Fitting a nanobody to an XRE-family helix-turn-helix domain

A surface of helices and short loops, with charged side chains scattered among small nonpolar ones, poses a chemical problem: a binder has to cover the greasy parts while compensating any polar group it takes away from water. Here the surface belonged to a DNA-binding transcriptional regulator with an XRE-family helix-turn-helix domain, from an unclassified Butyrivibrio. All structures and changes in binding described below were predicted, and none was measured.

Target sequence: MVNIGERLKGARNKANMHQADAAKAMGMSRPTLSAIEAGKRQVKADEVIKFADLYGVEFQELMIDRSNDKSIVESERANRLMVYYTEFVKLSDNNQQKVIDFIKELNKRGGKS

Starting nanobody sequence: QVQLVESGGGVVQAGGSLRLSCAASGSSFSVIKMAWYRQAPGNVRRLVAAIIVSTGGTNYEDSVRGRFTISRDNAENTVSLQMNSLKPEDTAIYYCNVIYHPPGEPPYKKSWGQGTQVTVSS

Structure prediction before any mutation:
Amino acid sequence: MVNIGERLKGARNKANMHQADAAKAMGMSRPTLSAIEAGKRQVKADEVIKFADLYGVEFQELMIDRSNDKSIVESERANRLMVYYTEFVKLSDNNQQKVIDFIKELNKRGGKS
Amino acid sequence: QVQLVESGGGVVQAGGSLRLSCAASGSSFSVIKMAWYRQAPGNVRRLVAAIIVSTGGTNYEDSVRGRFTISRDNAENTVSLQMNSLKPEDTAIYYCNVIYHPPGEPPYKKSWGQGTQVTVSS
Repeated sequence: MVNIGERLKGARNKANMHQADAAKAMGMSRPTLSAIEAGKRQVKADEVIKFADLYGVEFQELMIDRSNDKSIVESERANRLMVYYTEFVKLSDNNQQKVIDFIKELNKRGGKS
Repeated sequence: QVQLVESGGGVVQAGGSLRLSCAASGSSFSVIKMAWYRQAPGNVRRLVAAIIVSTGGTNYEDSVRGRFTISRDNAENTVSLQMNSLKPEDTAIYYCNVIYHPPGEPPYKKSWGQGTQVTVSS
């Protein structure tokens, strides 16, 4: 089974980018990126989009686990992300940032009240 | 922000060559990656070639490897794509892309060119 961290590391190496440079581009520490690539830190959805842009790979290459059968929940999540990604990439850079900020705000609230 | 000016597109016969050029300009910024993407009718925009400033490393889509060459002029933030042995399936709008960050701001930003049409006829 290949997790998203391993897929991210593979995409970075394919893009010929040093880990330190990728971390700087993402606005995170190198140890944080190392933990993401090792599967020790969960990667956020907005981060996956930015990694895909940075490394020049398709979003689905990072999100799809092809090794074994997917759970129904994981397949449905991946399909929803593909639909949103398709619409997201059509937005202007300014509107993309507005969507990212909105997602961050929702995550802070988490539906907990 | 960073503005991109593309040139070099046009119509060419199969087997021919074209050279695309893209210059990045604007207020103070640091380039991380320069790239060319293409979009054929009815398809999504896909990476063709990229070059990483810090390493000089290049990356190519499999279908263009050995035929296309990306290069960068270190002094002018200009990226070029030499396209040889062109095929009709290379017909697309080609977009320049730059990934950069403003001084002192860790998250990268990106800019796209307006696109330049490349048409390869038989």

Residues are numbered sequentially along each chain, not by an antibody scheme, and CDR1 to CDR3 are the nanobody's variable loops.

1. When glycine 57 to histidine was introduced into the binder, predicted binding weakened. This CDR2 glycine had only grazed target Asn16, and the new design could not be placed reliably. A side chain may have crowded the loop, but the contacts did not establish a cause.

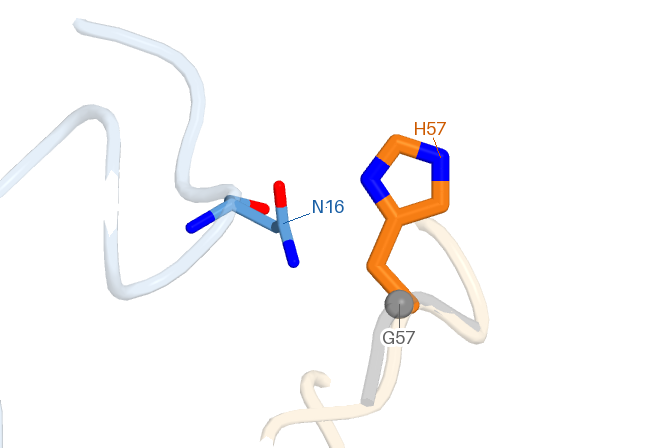
Glycine 57 to histidine near target Asn16, with the old residue gray, the new one orange and the target's residues blue. Here and below, any dashes link polar atoms that lie close in one sampled model; the discussion ignores those that don't recur across predictions.

2. In the starting binder, proline 106 to glycine with tyrosine 108 to arginine sharply reduced predicted binding. In CDR3, Pro106 had brushed target residues 24 to 27. Tyr108 had rested against target Ala25, Lys50 and Leu54 and hydrogen-bonded to the backbones of Ala25 and Lys50. No dependable pose emerged, and either a looser loop or a charge in place of the ring could have been responsible.

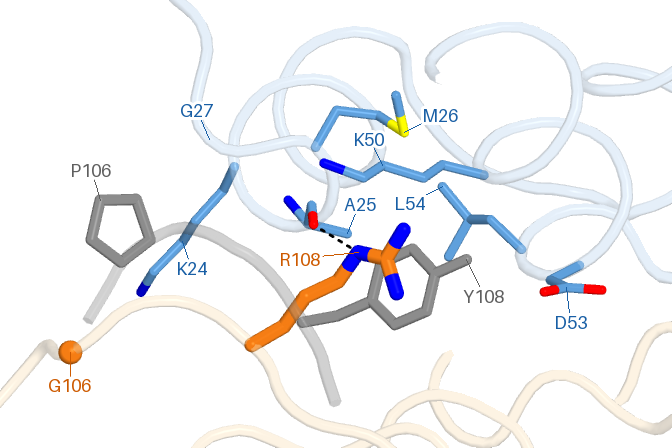
Proline 106 to glycine and tyrosine 108 to arginine, with target Lys24 to Gly27, Lys50 and Leu54.

3. The binder with tyrosine 108 to lysine alone was a far weaker predicted hit than the starting design. Its placement was uncertain, but this one replacement was enough for a large loss. A flexible, charged chain was probably a poor cover for the nonpolar side chains of target Ala25 and Leu54.

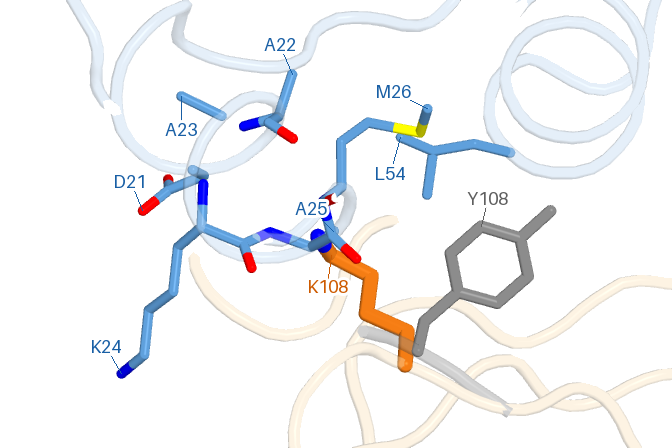
Tyrosine 108 to lysine, laid onto the earlier pose beside target Ala25, Met26 and Leu54.

4. Against the target, the design combining isoleucine 52 to phenylalanine with tyrosine 108 to alanine was predicted to perform on par with the start. In CDR2, Ile52 had hardly reached the target, whereas Phe52 lay against target Ala15, Met17 and Tyr55. Binder Ala108 kept only the packing and backbone bond with target Ala25, and binder Thr58 lost its bond to target Asn16. Gains and losses may have cancelled, and the starting design stayed in place.

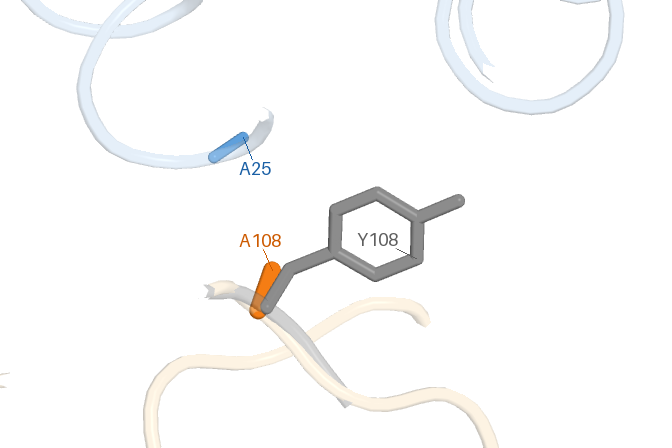
Tyrosine 108 to alanine beside target Ala25, with the old binder laid onto the new pose.

5. The binder with isoleucine 32 to threonine and serine 54 to asparagine was predicted to underperform the start. Ile32 in CDR1 had leaned on target Ala25, and Ser54 in CDR2 had hydrogen-bonded to target Asp21. Threonine offers less nonpolar surface and asparagine changes the reach of a hydrogen bond, but without a trustworthy pose neither could be singled out.

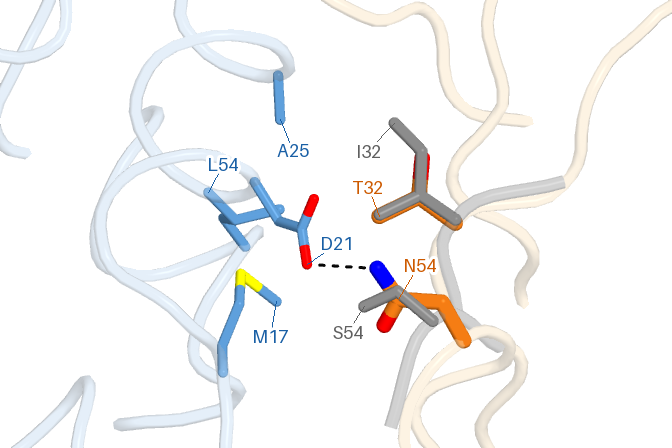
Isoleucine 32 to threonine and serine 54 to asparagine, with target Met17, Asp21, Ala25 and Leu54.

6. Applied to the starting design, threonine 55 to proline with tyrosine 108 to lysine strongly disfavored predicted binding. Binder Thr55 had bonded to the backbone of target Asn16 and touched His18; the new contacts were unresolved. Because Lys108 had already been very costly alone, this design revealed little about the proline.

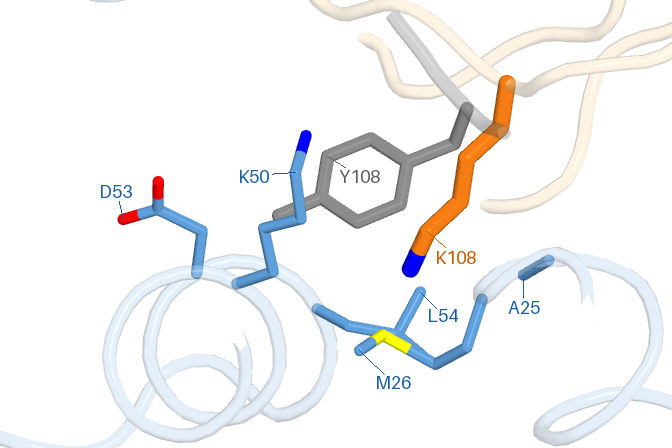
Tyrosine 108 to lysine, laid onto the earlier pose among target Ala25, Lys50, Asp53 and Leu54.

7. When threonine 55 to tyrosine was introduced, predicted binding improved. The new CDR2 residue kept the bond to the backbone of target Asn16 and the contact with His18, while adding packing and a second hydrogen bond on Asn16. Elsewhere, binder Asn59 gained contact with target Ala15, and binder Ile99 drew away from target Leu54. A broad ring with a polar tip seemed to suit this polar target loop, and this became the best design so far.

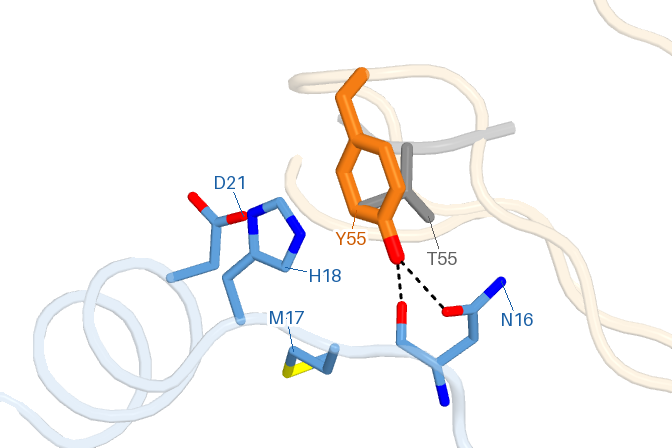
Threonine 55 to tyrosine, with target Asn16, Met17, His18 and Asp21.

8. In this binder, tyrosine 108 to aspartate greatly reduced predicted binding. The ring had covered target Ala25, Met26, Lys50 and Leu54, and the new complex had no convincing arrangement. Since both positive and negative residues had now fared badly here, the likely problem was burying a charge of either sign.

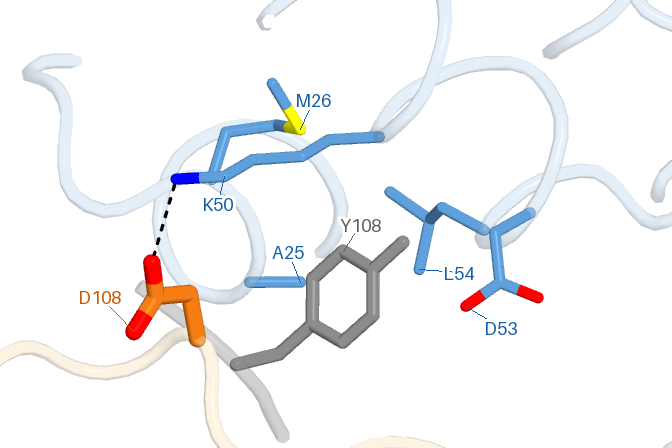
Tyrosine 108 to aspartate, with target Ala25, Met26, Lys50, Asp53 and Leu54.

9. The binder with isoleucine 52 to histidine and tyrosine 108 to phenylalanine was a weaker predicted hit than the best design so far. His52 kept the contact with target Met17 and bonded to the backbone of Ala15, while Phe108 added packing on target Asp53. However, the pose shifted, breaking hydrogen bonds from binder Ser54 to target Asp21 and from binder Tyr55 to target Asn16. Those losses may have outweighed the local gains.

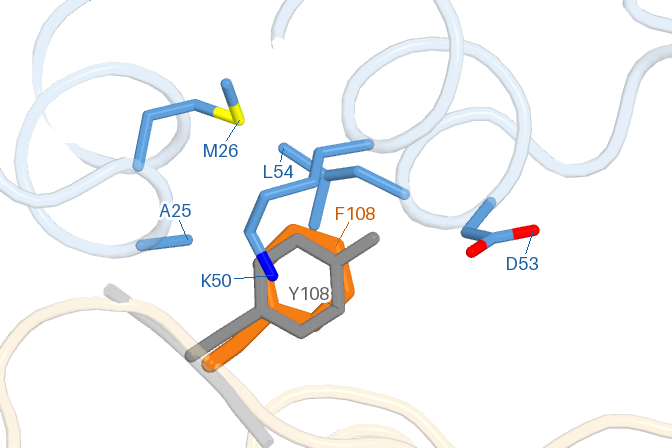
Tyrosine 108 to phenylalanine, with target Ala25, Met26, Lys50, Asp53 and Leu54.

10. Against the target, the histidine 101 to tyrosine design was predicted to perform worse than the best design so far. Both CDR3 side chains lay against target Lys24 and Ala25, but tyrosine lost the hydrogen bond to the Lys24 backbone. Binder Lys33 gained a bond to the backbone of target Asp53, so the contacts gave no clear explanation. The longer ring may have fitted less comfortably.

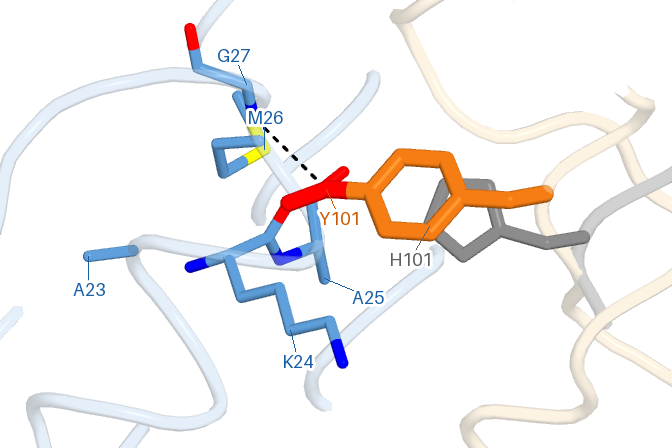
Histidine 101 to tyrosine, with target Ala23 to Gly27.

11. The binder with lysine 33 to methionine and asparagine 59 to phenylalanine fell far short of the best design so far in predicted binding. Lys33 in CDR1 had bonded to the backbone of target Leu54, and Asn59 in CDR2 to that of target Ala15. Neither new side chain can donate a hydrogen bond, a plausible cause, although the pose was unreliable and the two effects could not be separated.

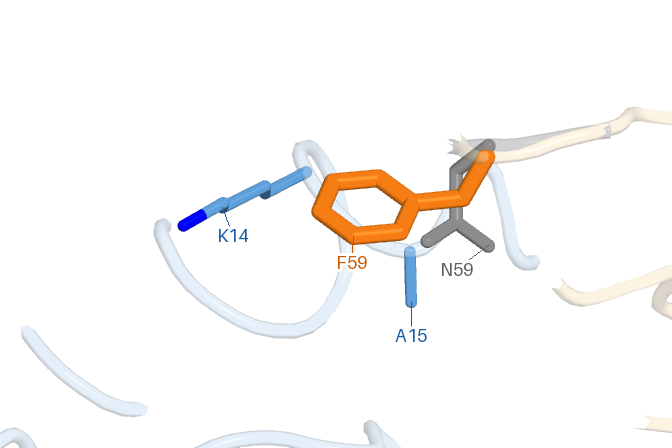
Asparagine 59 to phenylalanine, laid onto the earlier pose beside target Lys14 and Ala15.

12. Applied to the best design so far, tyrosine 55 to leucine with lysine 109 to tyrosine heavily disfavored predicted binding and left the pose in doubt. Leucine lacked the polar tip that binder Tyr55 had offered target Asn16. Binder Lys109 had made no lasting target contact, though replacing it could have disturbed CDR3 indirectly.

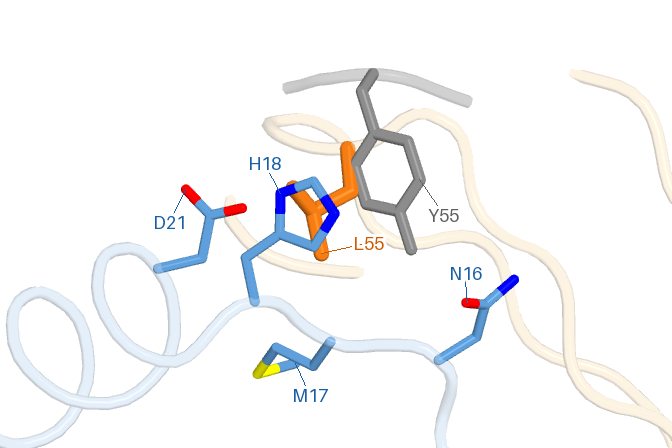
Tyrosine 55 to leucine, laid onto the earlier pose near target Asn16, His18 and Asp21.

13. When tyrosine 108 to phenylalanine was introduced alone, predicted binding improved. The residue kept its backbone bond with target Ala25 and its packing on Ala25, Met26, Lys50 and Leu54. It also touched target Asp53 and bonded to Lys50 through its own backbone. The hydroxyl was apparently dispensable, and the comparison pointed to His52 as the liability in design 9. Phe108 was carried forward alongside Tyr55.

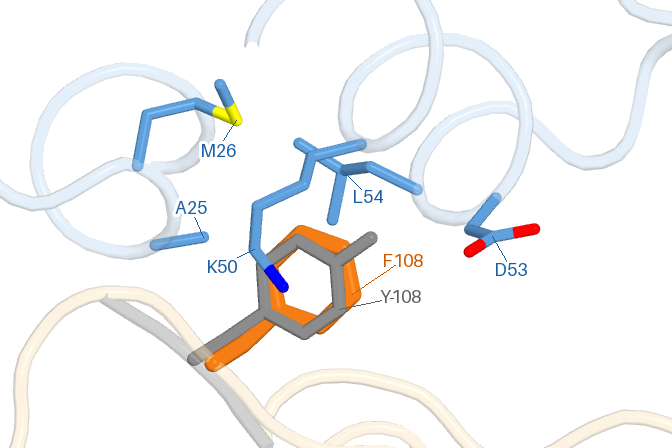
Tyrosine 108 to phenylalanine among target Ala25, Met26, Lys50, Asp53 and Leu54.

14. In this binder, serine 54 to glycine with phenylalanine 108 to arginine severely reduced predicted binding. Glycine removed the hydroxyl that had bonded to target Asp21, and arginine replaced the ring covering target Ala25 and Leu54. No secure pose was found, but the result agreed with every earlier charged replacement at binder position 108.

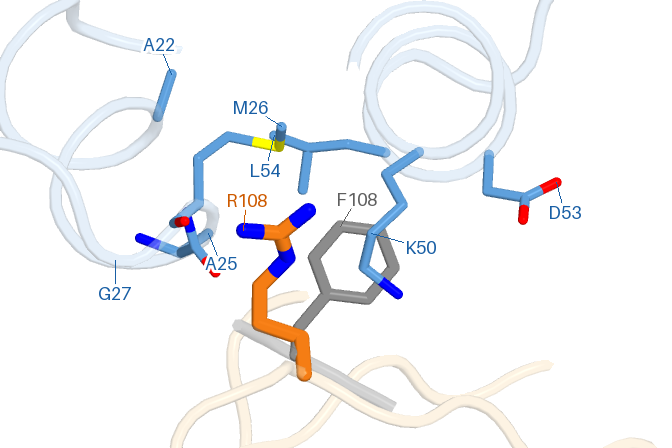
Phenylalanine 108 to arginine, laid onto the earlier pose near target Ala25, Lys50 and Leu54.

15. The binder with isoleucine 52 to arginine and proline 106 to alanine was a much weaker predicted hit than the best design so far. Ile52 had rested on target Met17, and Pro106 on target Gly27. A charge beside methionine or a less rigid CDR3 might have been to blame, but the complex was too uncertain to tell.

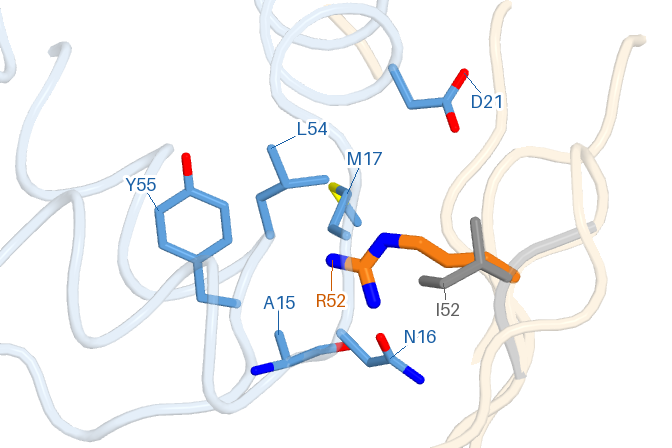
Isoleucine 52 to arginine, laid onto the earlier pose near target Ala15, Met17 and Tyr55.

16. Against the target, the design with tyrosine 55 to phenylalanine and threonine 58 to alanine was predicted to perform worse than the best design so far. Phe55 still covered target Asn16 and His18 but lost both hydrogen bonds, whereas Ala58 kept its backbone bond to Asn16. This suggested that the hydroxyl mattered at binder position 55, unlike at 108, although the replacement was not tested alone.

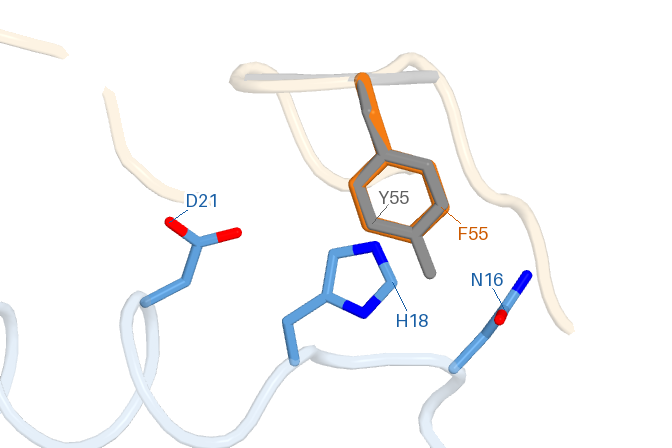
Tyrosine 55 to phenylalanine near target Asn16, His18 and Asp21, with the old binder laid onto the new pose.

17. The binder with lysine 33 to arginine and histidine 101 to isoleucine was predicted to outbind the best design so far. Lys33 had bonded to the backbone of target Leu54, and Arg33, with its wider array of donors, reached that of Asp53 as well. Ile101 gave up the bond to the target Lys24 backbone but stayed against Lys24 and Ala25, so that bond was apparently not essential. Neither replacement could be credited alone, and both were kept.

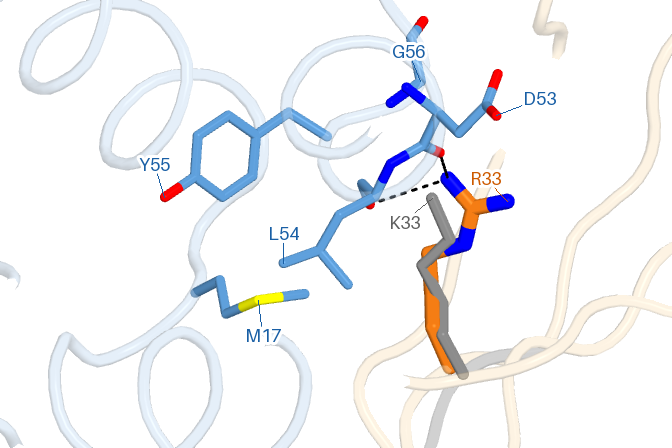
Lysine 33 to arginine, with target Met17 and Asp53 to Gly56.

18. Applied to that design, isoleucine 99 to leucine with proline 107 to glutamate favored predicted binding. In CDR3, Ile99 had only skimmed target Asp53 and Leu54, whereas Leu99 settled against Leu54. Glu107 retained proline's contacts with target Met26 and Lys50 and added a salt bridge to target Lys104. Together these gains seemed to outweigh two lost contacts, binder Pro106 with target Gly27 and binder Phe108 with target Met26. Both replacements were kept.

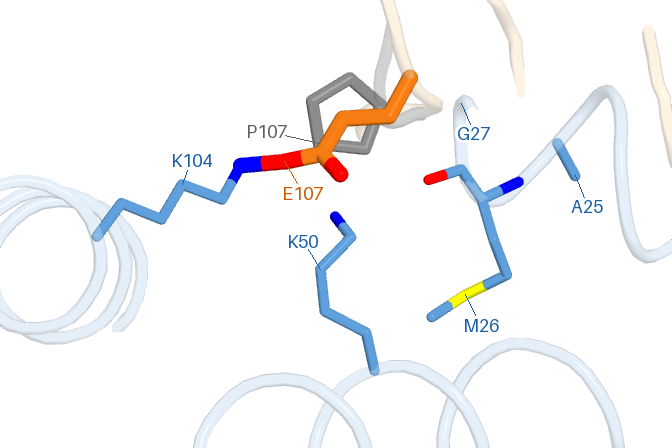
Proline 107 to glutamate near target Met26, Lys50 and Lys104, with the old binder laid onto the new pose.

Design 18 was the best overall, with a confidently modelled interface and far better predicted binding than the start. It carried six new residues: Arg33, Tyr55, Leu99, Ile101, Glu107 and Phe108.

Final nanobody sequence: QVQLVESGGGVVQAGGSLRLSCAASGSSFSVIRMAWYRQAPGNVRRLVAAIIVSYGGTNYEDSVRGRFTISRDNAENTVSLQMNSLKPEDTAIYYCNVLYIPPGEPEFKKSWGQGTQVTVSS

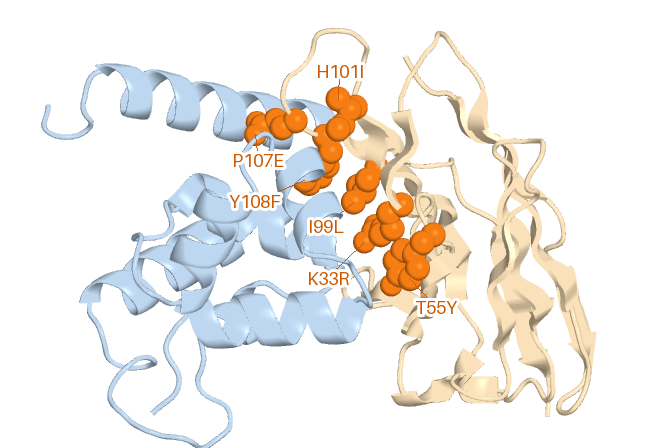
The whole final complex, with the target pale blue, the binder pale orange and the side chains that differ from the start as orange spheres.

Against this target, the predictions favored an uncharged ring at binder position 108, preferably phenylalanine, over target Ala25, Lys50 and Leu54. They also favored tyrosine at binder position 55, to cover target Asn16 and His18 and hydrogen-bond to Asn16. Two further choices were supported only as pairs. One was arginine at 33, donating to the target backbone at Asp53 and Leu54, with isoleucine at 101. The other was leucine at 99 with glutamate at 107, within reach of target Lys104.

Around these positions, the favored model kept nonpolar Ile32 and Ile52 against target Ala25 and Met17, and polar Ser54 and Asn59 bonded to target Asp21 and Ala15. Binder Arg46 and Lys110 formed salt bridges with target Glu58 and Asp53, and binder Trp112 met target Asp93, although these three positions were never varied.

The clearest thing to avoid was a charge at binder position 108. The predictions also disfavored histidine at 52 or 57 and tyrosine at 101, and, less certainly because the replacements came in pairs, the removal of hydrogen-bonding side chains at 33, 54, 55 and 59.